# Reading a minibinder's interface with the agkistin disintegrin domain

The starting design is a helical, 93-residue minibinder set against the disintegrin domain of zinc metalloproteinase-disintegrin agkistin, from Gloydius halys.

Target sequence: PPVCGNYYLEVGEDCDCGPPANCQNPCCDAATCRLTPGSQCAEGLCCEQCSFMKEGTVCRIARGDDLDDYCNGISAGCPRNPSHA

Starting binder sequence: HVSKKTRRRNRRILRRMDRMFQKKLKAKKFRLLRKDPKVQKAIKEIQNHLKNLEKMPASEAELKEMFLGLISKLARDFPELEEIAEELRIEIA

This is the structural model for those sequences.
């Protein structure tokens, strides 16, 4: 079962900022592992100041000959672009 | 609050696991990843969390779980690191 406070982001948790004493993320209620009121997200490369970053924002720089990955504007995660050509 | 002895014990355990992670990260295939500023920032944040965990009243098992949780979150952001996360989960468990 999910355990709140172990830094794992598990199914059923919005976020996991570790023990409450160690949490400095205002977007995450560390005691409940839920987003704080008004927050869209708490974690992820496309989450900034508790809100989704704008669609088209670079969230992962290309390494080698591949292309950058971009935020989609509606989620906190940085999608991997399967079409890098 | 934890005793000085407990803090020293926690630090020893956490540093051992961090050395395992850093050794794997030094592999040649991660050379470009290590230069990514977002990766560097994420690793620094993990180091800050580890320093705070030294002061926690936690068992060795709990420290291991929290360390692996931090690495798991890093691997969610940087999928190239999932290999390291899986290896550490096996070796530390």
């Amino acid at each position: 079962p999910p355990v709140c406070g172990n830094y794992y982001l598990e199914v059923g948790e919005d976020c996991d900022c570790g023990p409450p004493a160690n949490c400095q993320n205002p977007c995450c209620d560390a005691a409940t592992c839920r987003l704080t009121p008004g927050s869209q997200c708490a974690e992820g490369l496309c989450c900034e100041q508790c809100s989704f970053m704008k669609e088209g924002t670079v969230c992962r720089i290309a390494r080698g000959d591949d292309l950058d990955d971009y935020c989609n504007g509606i989620s906190a995660g940085c999608p991997r672009n399967p079409s890098h050509a | 609050h934890v005793s000085k002895k407990t803090r020293r014990r926690n630090r020893r355990i956490l540093r051992r696991m961090d050395r395992m992670f850093q050794k794997k990260l030094k592999a040649k295939k991660f050379r470009l990843l290590r230069k990514d500023p977002k990766v560097q920032k994420a690793i620094k944040e993990i180091q800050n969390h580890l320093k705070n965990l030294e002061k926690m009243p936690a068992s060795e098992a709990e420290l291991k779980e929290m360390f692996l949780g931090l690495i798991s979150k890093l691997a969610r952001d940087f999928p190239e690191l999932e290999e390291i996360a899986e290896e550490l989960r096996i070796e530390i468990a």

The binder's helices 3 and 4 meet a target loop carrying Asn6, Tyr7 and Tyr8. The end of helix 4 and the following loop cover target Leu45, while helices 2 and 5 approach target Arg63. All structures and binding outcomes here are computer predictions, not measurements.

Each variant changes the running best, initially the starting design, and is compared with it. Residues belong to the binder unless marked as the target's.

## Lys73His

Q: If the binder carried Lys73His, would its predicted binding get stronger?

A: No, it would weaken instead. Lys73, in helix 4, lies against target Tyr7, hydrogen-bonds to the backbone of target Asp16 and forms a salt bridge with target Glu43. Histidine hydrogen-bonds to that glutamate and the tyrosine's backbone, but is shorter and mostly uncharged. Losing the salt bridge probably matters, and lysine stays.

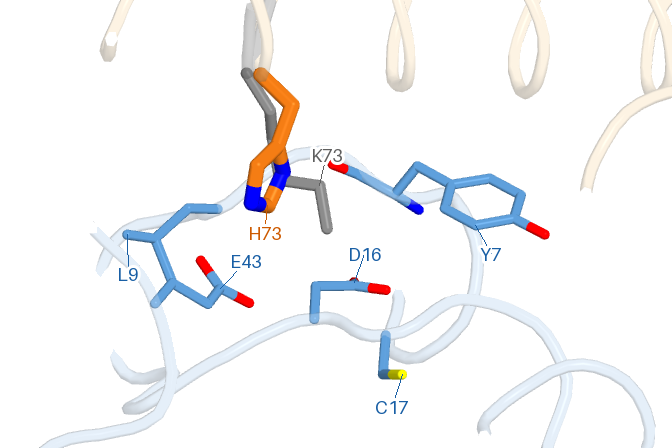
Lys73His near target Tyr7, Asp16 and Glu43, with the old side chain gray, the new one orange and target residues blue. Each close-up shows one of several predicted models, with close polar atoms joined by dashes; the text follows the consensus of the predictions, so the two can differ.

## Leu68Ile + Glu80Asp

Q: Classify the predicted effect of Leu68Ile + Glu80Asp on binding as increased, decreased or unchanged.

A: Decreased. In helix 4, Leu68 rests on target Tyr8, which isoleucine only grazes. In helix 5, the shorter aspartate loses Glu80's salt bridge to target Arg63. Either loss could be responsible, and neither change is kept.

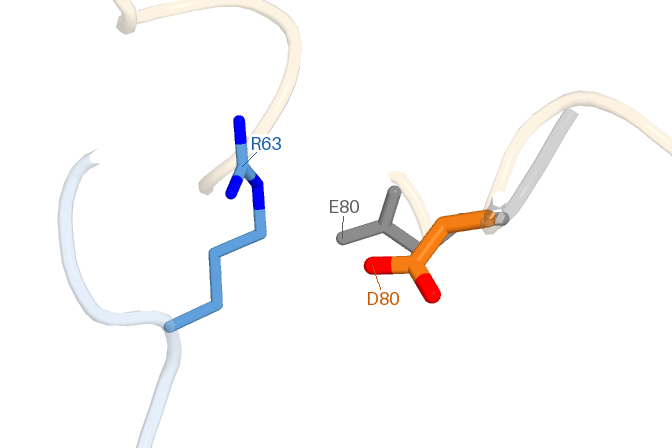
Glu80Asp beside target Arg63.

## Leu32Arg + Pro79Val

Q: Report the expected binding outcome of Leu32Arg + Pro79Val relative to the running best.

A: Likely impaired, so both are dropped. Arg32, in helix 2, keeps leucine's contact with target Arg63 but brings a like charge. Pro79, in helix 5, touches target Arg60 and Arg80, whereas valine reaches only the latter. Repulsion or lost packing could each contribute.

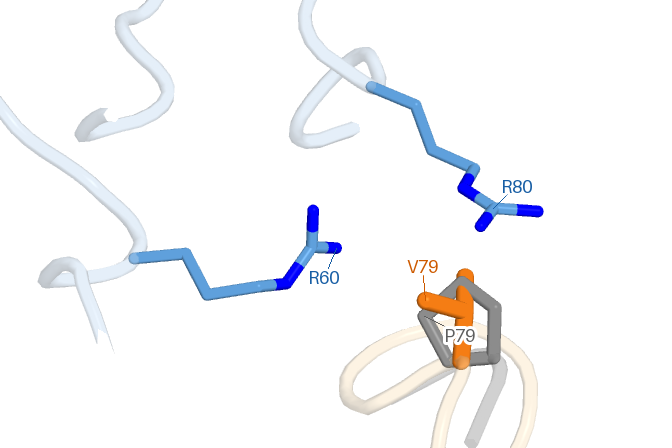
Pro79Val with target Arg60 and Arg80.

## Val39Gln

Q: Does Val39Gln leave predicted binding unchanged?

A: Yes, essentially, and valine stays. Val39, in helix 3, only brushes target Arg63, and glutamine finds no lasting partner. Neighboring Lys38 gains contact with target Leu45, to no evident benefit.

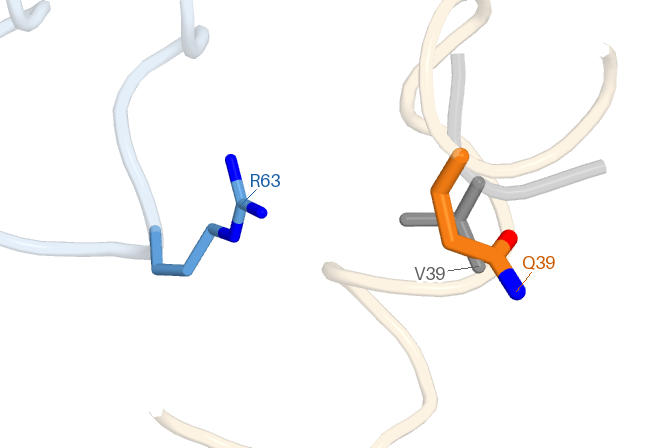
Val39Gln near target Arg63.

## Leu68Arg

Q: With Leu68Arg, would modelled binding get stronger?

A: No, it would stay about the same, so leucine remains. Arginine leans on target Tyr8 as leucine does, its long carbon stem plausibly supplying a similar surface.

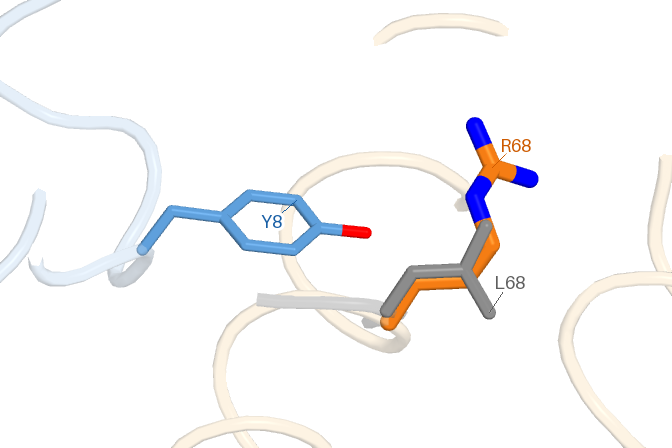
Leu68Arg beside target Tyr8.

## Leu33Arg + Arg76Ala

Q: Is predicted binding increased, decreased or unchanged by Leu33Arg + Arg76Ala?

A: Decreased, and both are discarded. Leu33, in helix 2, lies against target Arg63. Arginine hydrogen-bonds to the backbone of target Ile61 but puts positive charge near target Arg60 and Arg63, and Asp36 loses its salt bridge to the latter. In helix 4, alanine gives up Arg76's contact with target Leu9. Both changes have plausible costs.

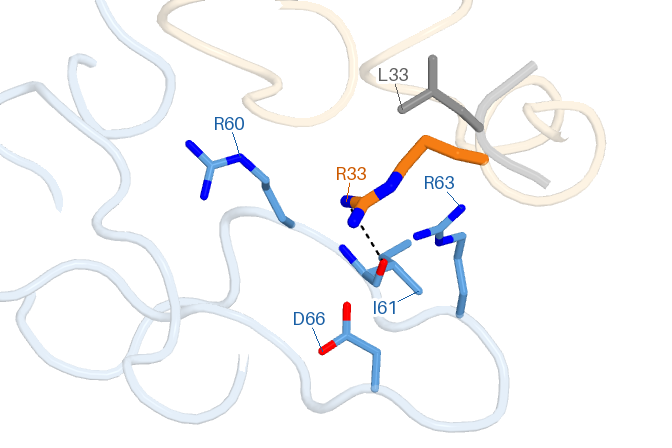
Leu33Arg among target Arg60, Ile61 and Arg63.

## Phe78Asp

Q: What binding outcome is expected for Phe78Asp relative to the running best?

A: Likely much impaired, so phenylalanine stays. Phe78, in the loop after helix 4, covers target Leu45. Aspartate instead forms a salt bridge with target Arg63, while Leu68 leaves target Tyr8 and Pro79 leaves target Arg60. The new charge pair apparently cannot replace a large hydrophobic ring.

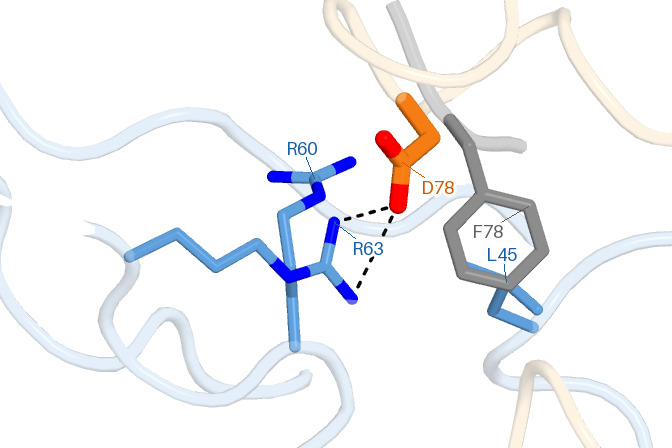
Phe78Asp with target Leu45, Arg60 and Arg63.

## Met66Ile + Asp77Met

Q: Does Met66Ile + Asp77Met leave computed binding unchanged?

A: No, it falls sharply, and neither is kept. Both sit in helix 4: Met66 nestles against target Asn6, Tyr7 and Pro19, while Asp77 touches target Leu45 and makes a backbone hydrogen bond with target Arg60. The variant cannot be placed reliably on the target, so its contacts offer no explanation.

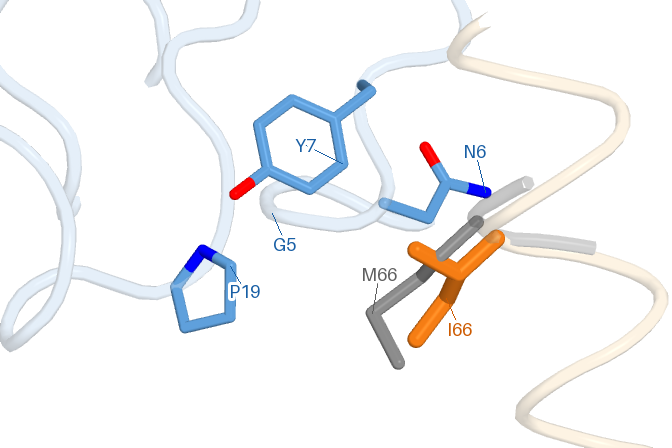
Met66Ile with target Asn6, Tyr7 and Pro19.

## Leu33Glu + Leu70Val

Q: If the binder carried Leu33Glu + Leu70Val, would predicted binding strengthen?

A: No, it would weaken greatly, and both are rejected. Despite its opposite charge, Glu33 loses leucine's contact with target Arg63. Val70, in helix 4, still meets target Tyr7 with a smaller side chain. Asp36 loses its salt bridge, and the hydrogen bonds from His49 to target Tyr7 and Glu65 to target Asn6 vanish. This suggests a shifted interface, attributable to neither change alone.

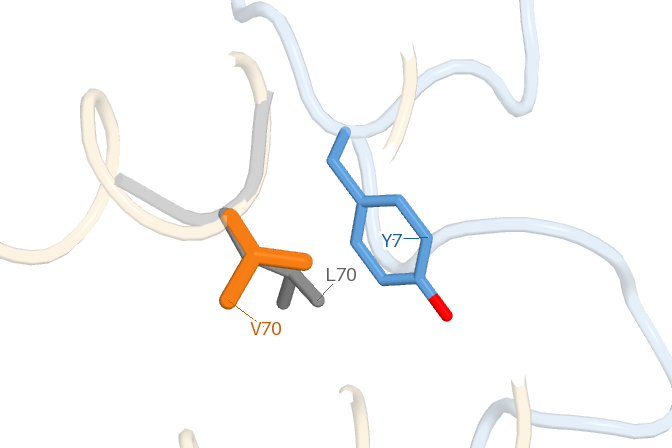
Leu70Val beside target Tyr7.

## Ala85Tyr

Q: Classify the predicted effect of Ala85Tyr on binding as increased, decreased or unchanged.

A: Increased. Ala85, in helix 5, makes no lasting contact with the target. Tyrosine reaches target Tyr8, resting against it and forming a hydrogen bond. A large ring with a polar tip seems to put an idle position to use. Ala85Tyr joins the running best.

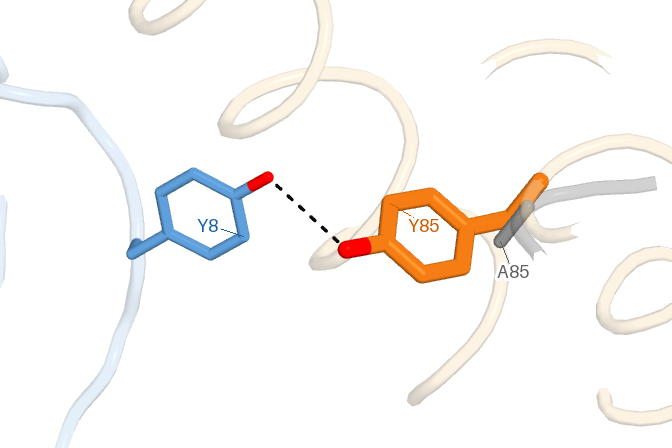
Ala85Tyr beside target Tyr8.

## Lys73Leu

Q: Report the expected binding outcome of Lys73Leu relative to the running best.

A: Likely impaired, so lysine stays. Leucine preserves the contact with target Tyr7 but can neither hydrogen-bond to target Asp16 nor pair with target Glu43. Leu68 also slips off target Tyr8. Hydrophobic contact alone appears insufficient here.

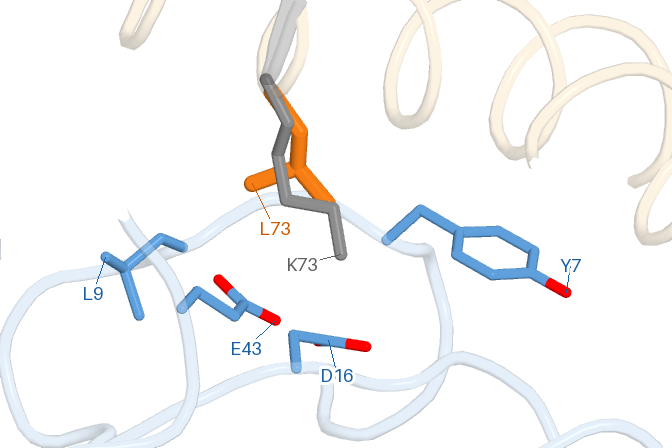
Lys73Leu with target Tyr7, Asp16 and Glu43.

## Met56His + Lys73Tyr

Q: Does Met56His + Lys73Tyr leave predicted binding unchanged?

A: No, it drops steeply, and both are set aside. His56, in the loop after helix 3, touches target Pro19 as methionine does. Tyr73 contacts target Tyr7 and Glu43 and keeps the hydrogen bond to target Asp16, but has no charge for the salt bridge. Leu68 again loses target Tyr8. The result fits a preference for lysine, though His56 may share responsibility.

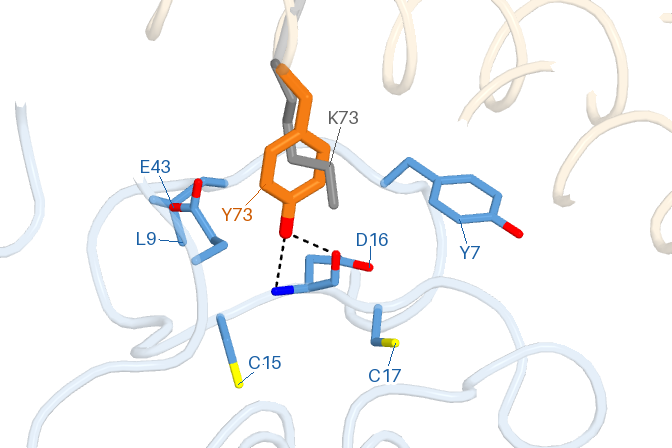
Lys73Tyr with target Tyr7, Asp16 and Glu43.

## His49Gly

Q: Would His49Gly make modelled binding stronger?

A: No, it would weaken, so histidine remains. His49, in helix 3, both lies against target Tyr7 and hydrogen-bonds to it. Glycine does neither, and Leu53 loses contact with target Pro19. Glycine's flexibility may also loosen the helix.

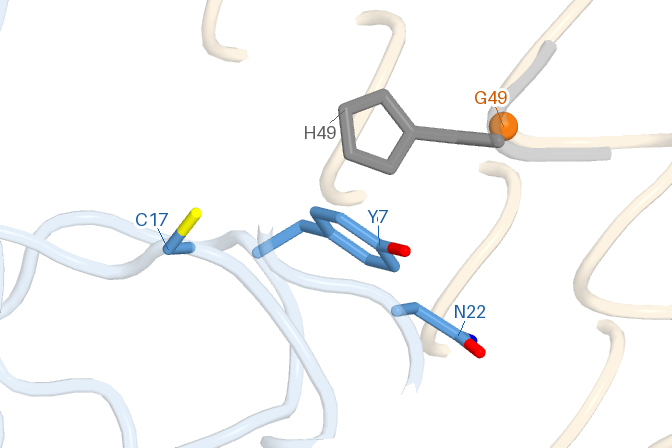
His49Gly near target Tyr7 and Asn22.

## Leu33Ala + Met56Thr

Q: Is predicted binding increased, decreased or unchanged by Leu33Ala + Met56Thr?

A: Increased. Thr56 keeps methionine's contact with target Pro19, and its hydroxyl adds a hydrogen bond to target Asn22. Ala33 only skims target Arg63, but Leu32 settles against that arginine, and Lys73 gains a hydrogen bond to the backbone of target Tyr7. Threonine's bond is a plausible contributor, though neither change is tested alone. Both join Tyr85 in the running best.

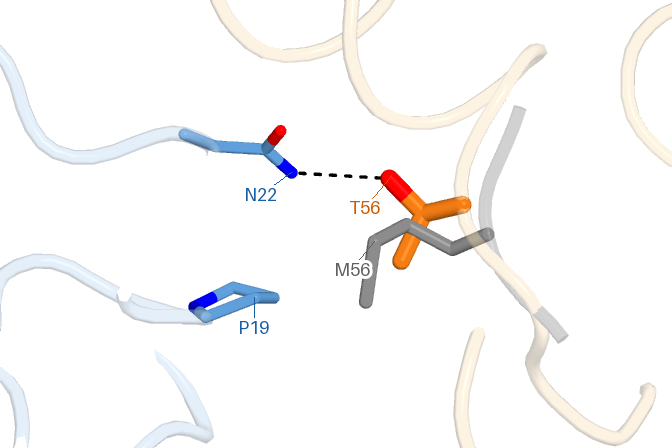
Met56Thr with target Pro19 and Asn22.

## Phe78Ile

Q: What binding outcome is expected for Phe78Ile relative to the running best?

A: Likely much impaired, and phenylalanine stays. Isoleucine still touches target Leu45, but Glu65 and Leu68 come away from target Tyr8, and Lys73 loses its bond to target Tyr7. New contacts from Asp36 and Lys38 do not compensate. The ring's size and shape may help seat the whole binder.

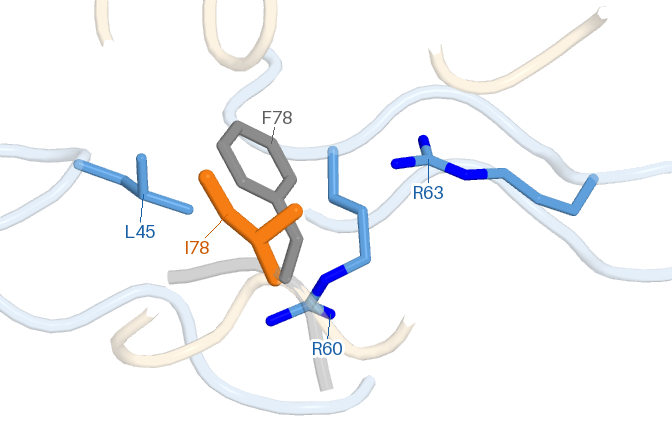
Phe78Ile with target Leu45, Arg60 and Arg63.

## His49Trp + Phe78Asp

Q: Does His49Trp + Phe78Asp leave computed binding unchanged?

A: No, it falls a long way, and both are dropped. Tryptophan loses histidine's hold on target Tyr7, while Asp78 again trades target Leu45 for a salt bridge with target Arg63. Asn52 and Leu53 also part from target Asn22 and Pro19, respectively. Phe78Asp alone already brings a large predicted loss, so tryptophan's share is unclear.

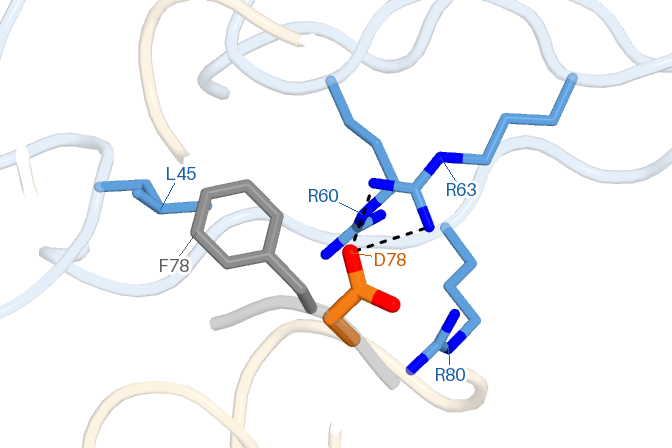
Phe78Asp with target Leu45, Arg60, Arg63 and Arg80.

## Ala33Asp + Glu65Lys

Q: If the binder carried Ala33Asp + Glu65Lys, would predicted binding get stronger?

A: No, it would weaken greatly, so neither is kept. Asp33 drifts from target Arg63 and merely brushes target Ile61, while Leu32 and Asp36 lose their hold on that arginine. In helix 4, Lys65 retains contact with target Tyr8 but gives up glutamate's packing and hydrogen bond with target Asn6. Either disruption could explain the drop.

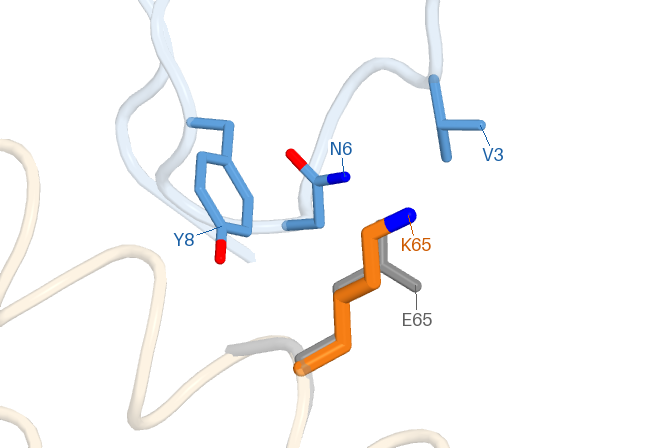
Glu65Lys with target Asn6 and Tyr8.

## Ser72Gln

Q: Classify the predicted effect of Ser72Gln on binding as increased, decreased or unchanged.

A: Decreased, so serine stays. Both side chains touch target Tyr8 from helix 4, but with glutamine, neighboring Lys73 loses its hydrogen bond to the backbone of target Tyr7. The extra bulk may keep the helix from sitting as close.

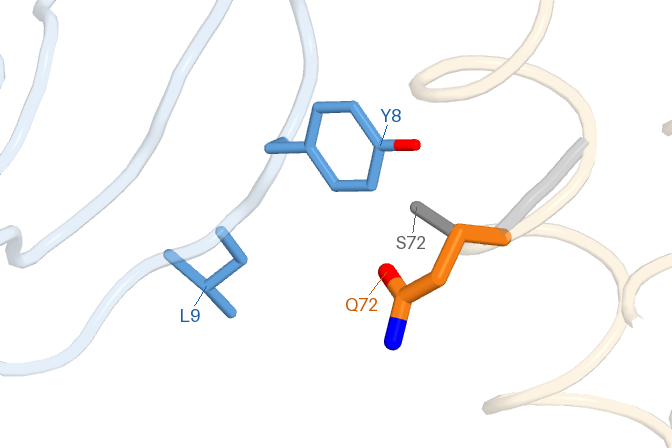
Ser72Gln near target Tyr8 and Leu9.

## Leu68Ile + Glu80Trp

Q: Report the expected binding outcome of Leu68Ile + Glu80Trp relative to the running best.

A: Likely much impaired, and both are discarded. Ile68 maintains contact with target Tyr8 this time. Trp80 loses glutamate's salt bridge to target Arg63 and finds no other partner, while Leu32 and Asp36 also release that arginine. The contacts point toward position 80, though neither change is isolated.

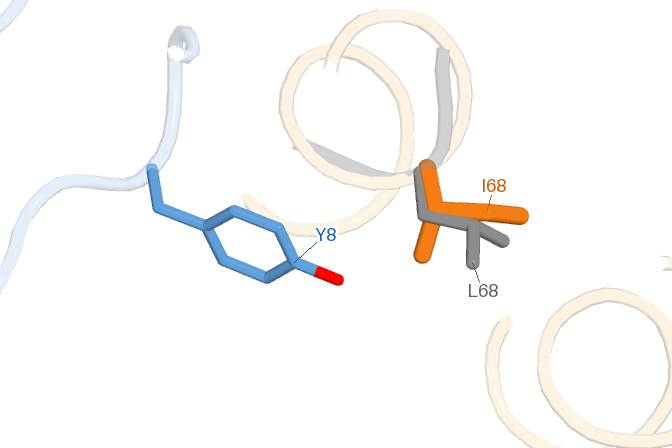
Leu68Ile beside target Tyr8.

## What this target wants from a binder

The best design carries Leu33Ala + Met56Thr + Ala85Tyr. It is predicted to bind better than the starting design, with a confidently modelled interface.

Final binder sequence: HVSKKTRRRNRRILRRMDRMFQKKLKAKKFRLARKDPKVQKAIKEIQNHLKNLEKTPASEAELKEMFLGLISKLARDFPELEEIYEELRIEIA

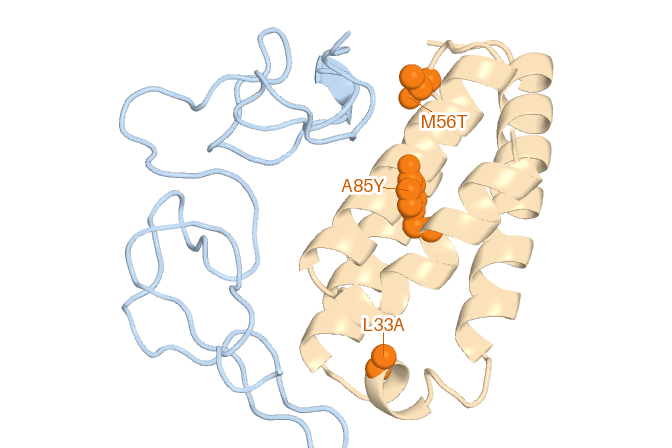
The final complex, with the target pale blue, the binder pale orange and side chains that differ from the start as orange spheres.

The predictions favor enclosing the target's adjacent tyrosines. Target Tyr7 is met by His49, which packs and hydrogen-bonds, and by hydrophobic Leu53, Met66 and Leu70. Target Tyr8 favors a tyrosine at 85 and a small serine at 72, while position 68 accepts leucine or arginine. Nearby, Glu65 hydrogen-bonds to target Asn6.

Position 73 favors lysine, whose long, positive side chain pairs with target Glu43. Position 78 favors phenylalanine over target Leu45, with large predicted losses for both a charged and a branched hydrophobic replacement. On evidence from paired changes only, the predictions also favor threonine at 56 beside target Pro19 and Asn22, and keeping acidic Asp36 and Glu80 around target Arg63, with a small, neutral residue at 33.

They argue against removing the charge at 73, the ring at 78 or the side chain at 49, and against glutamine's bulk at 72. Every variant with a charge at 33 also fares worse, though each carries a second change. A new salt bridge is no guarantee of predicted gain when it costs existing packing.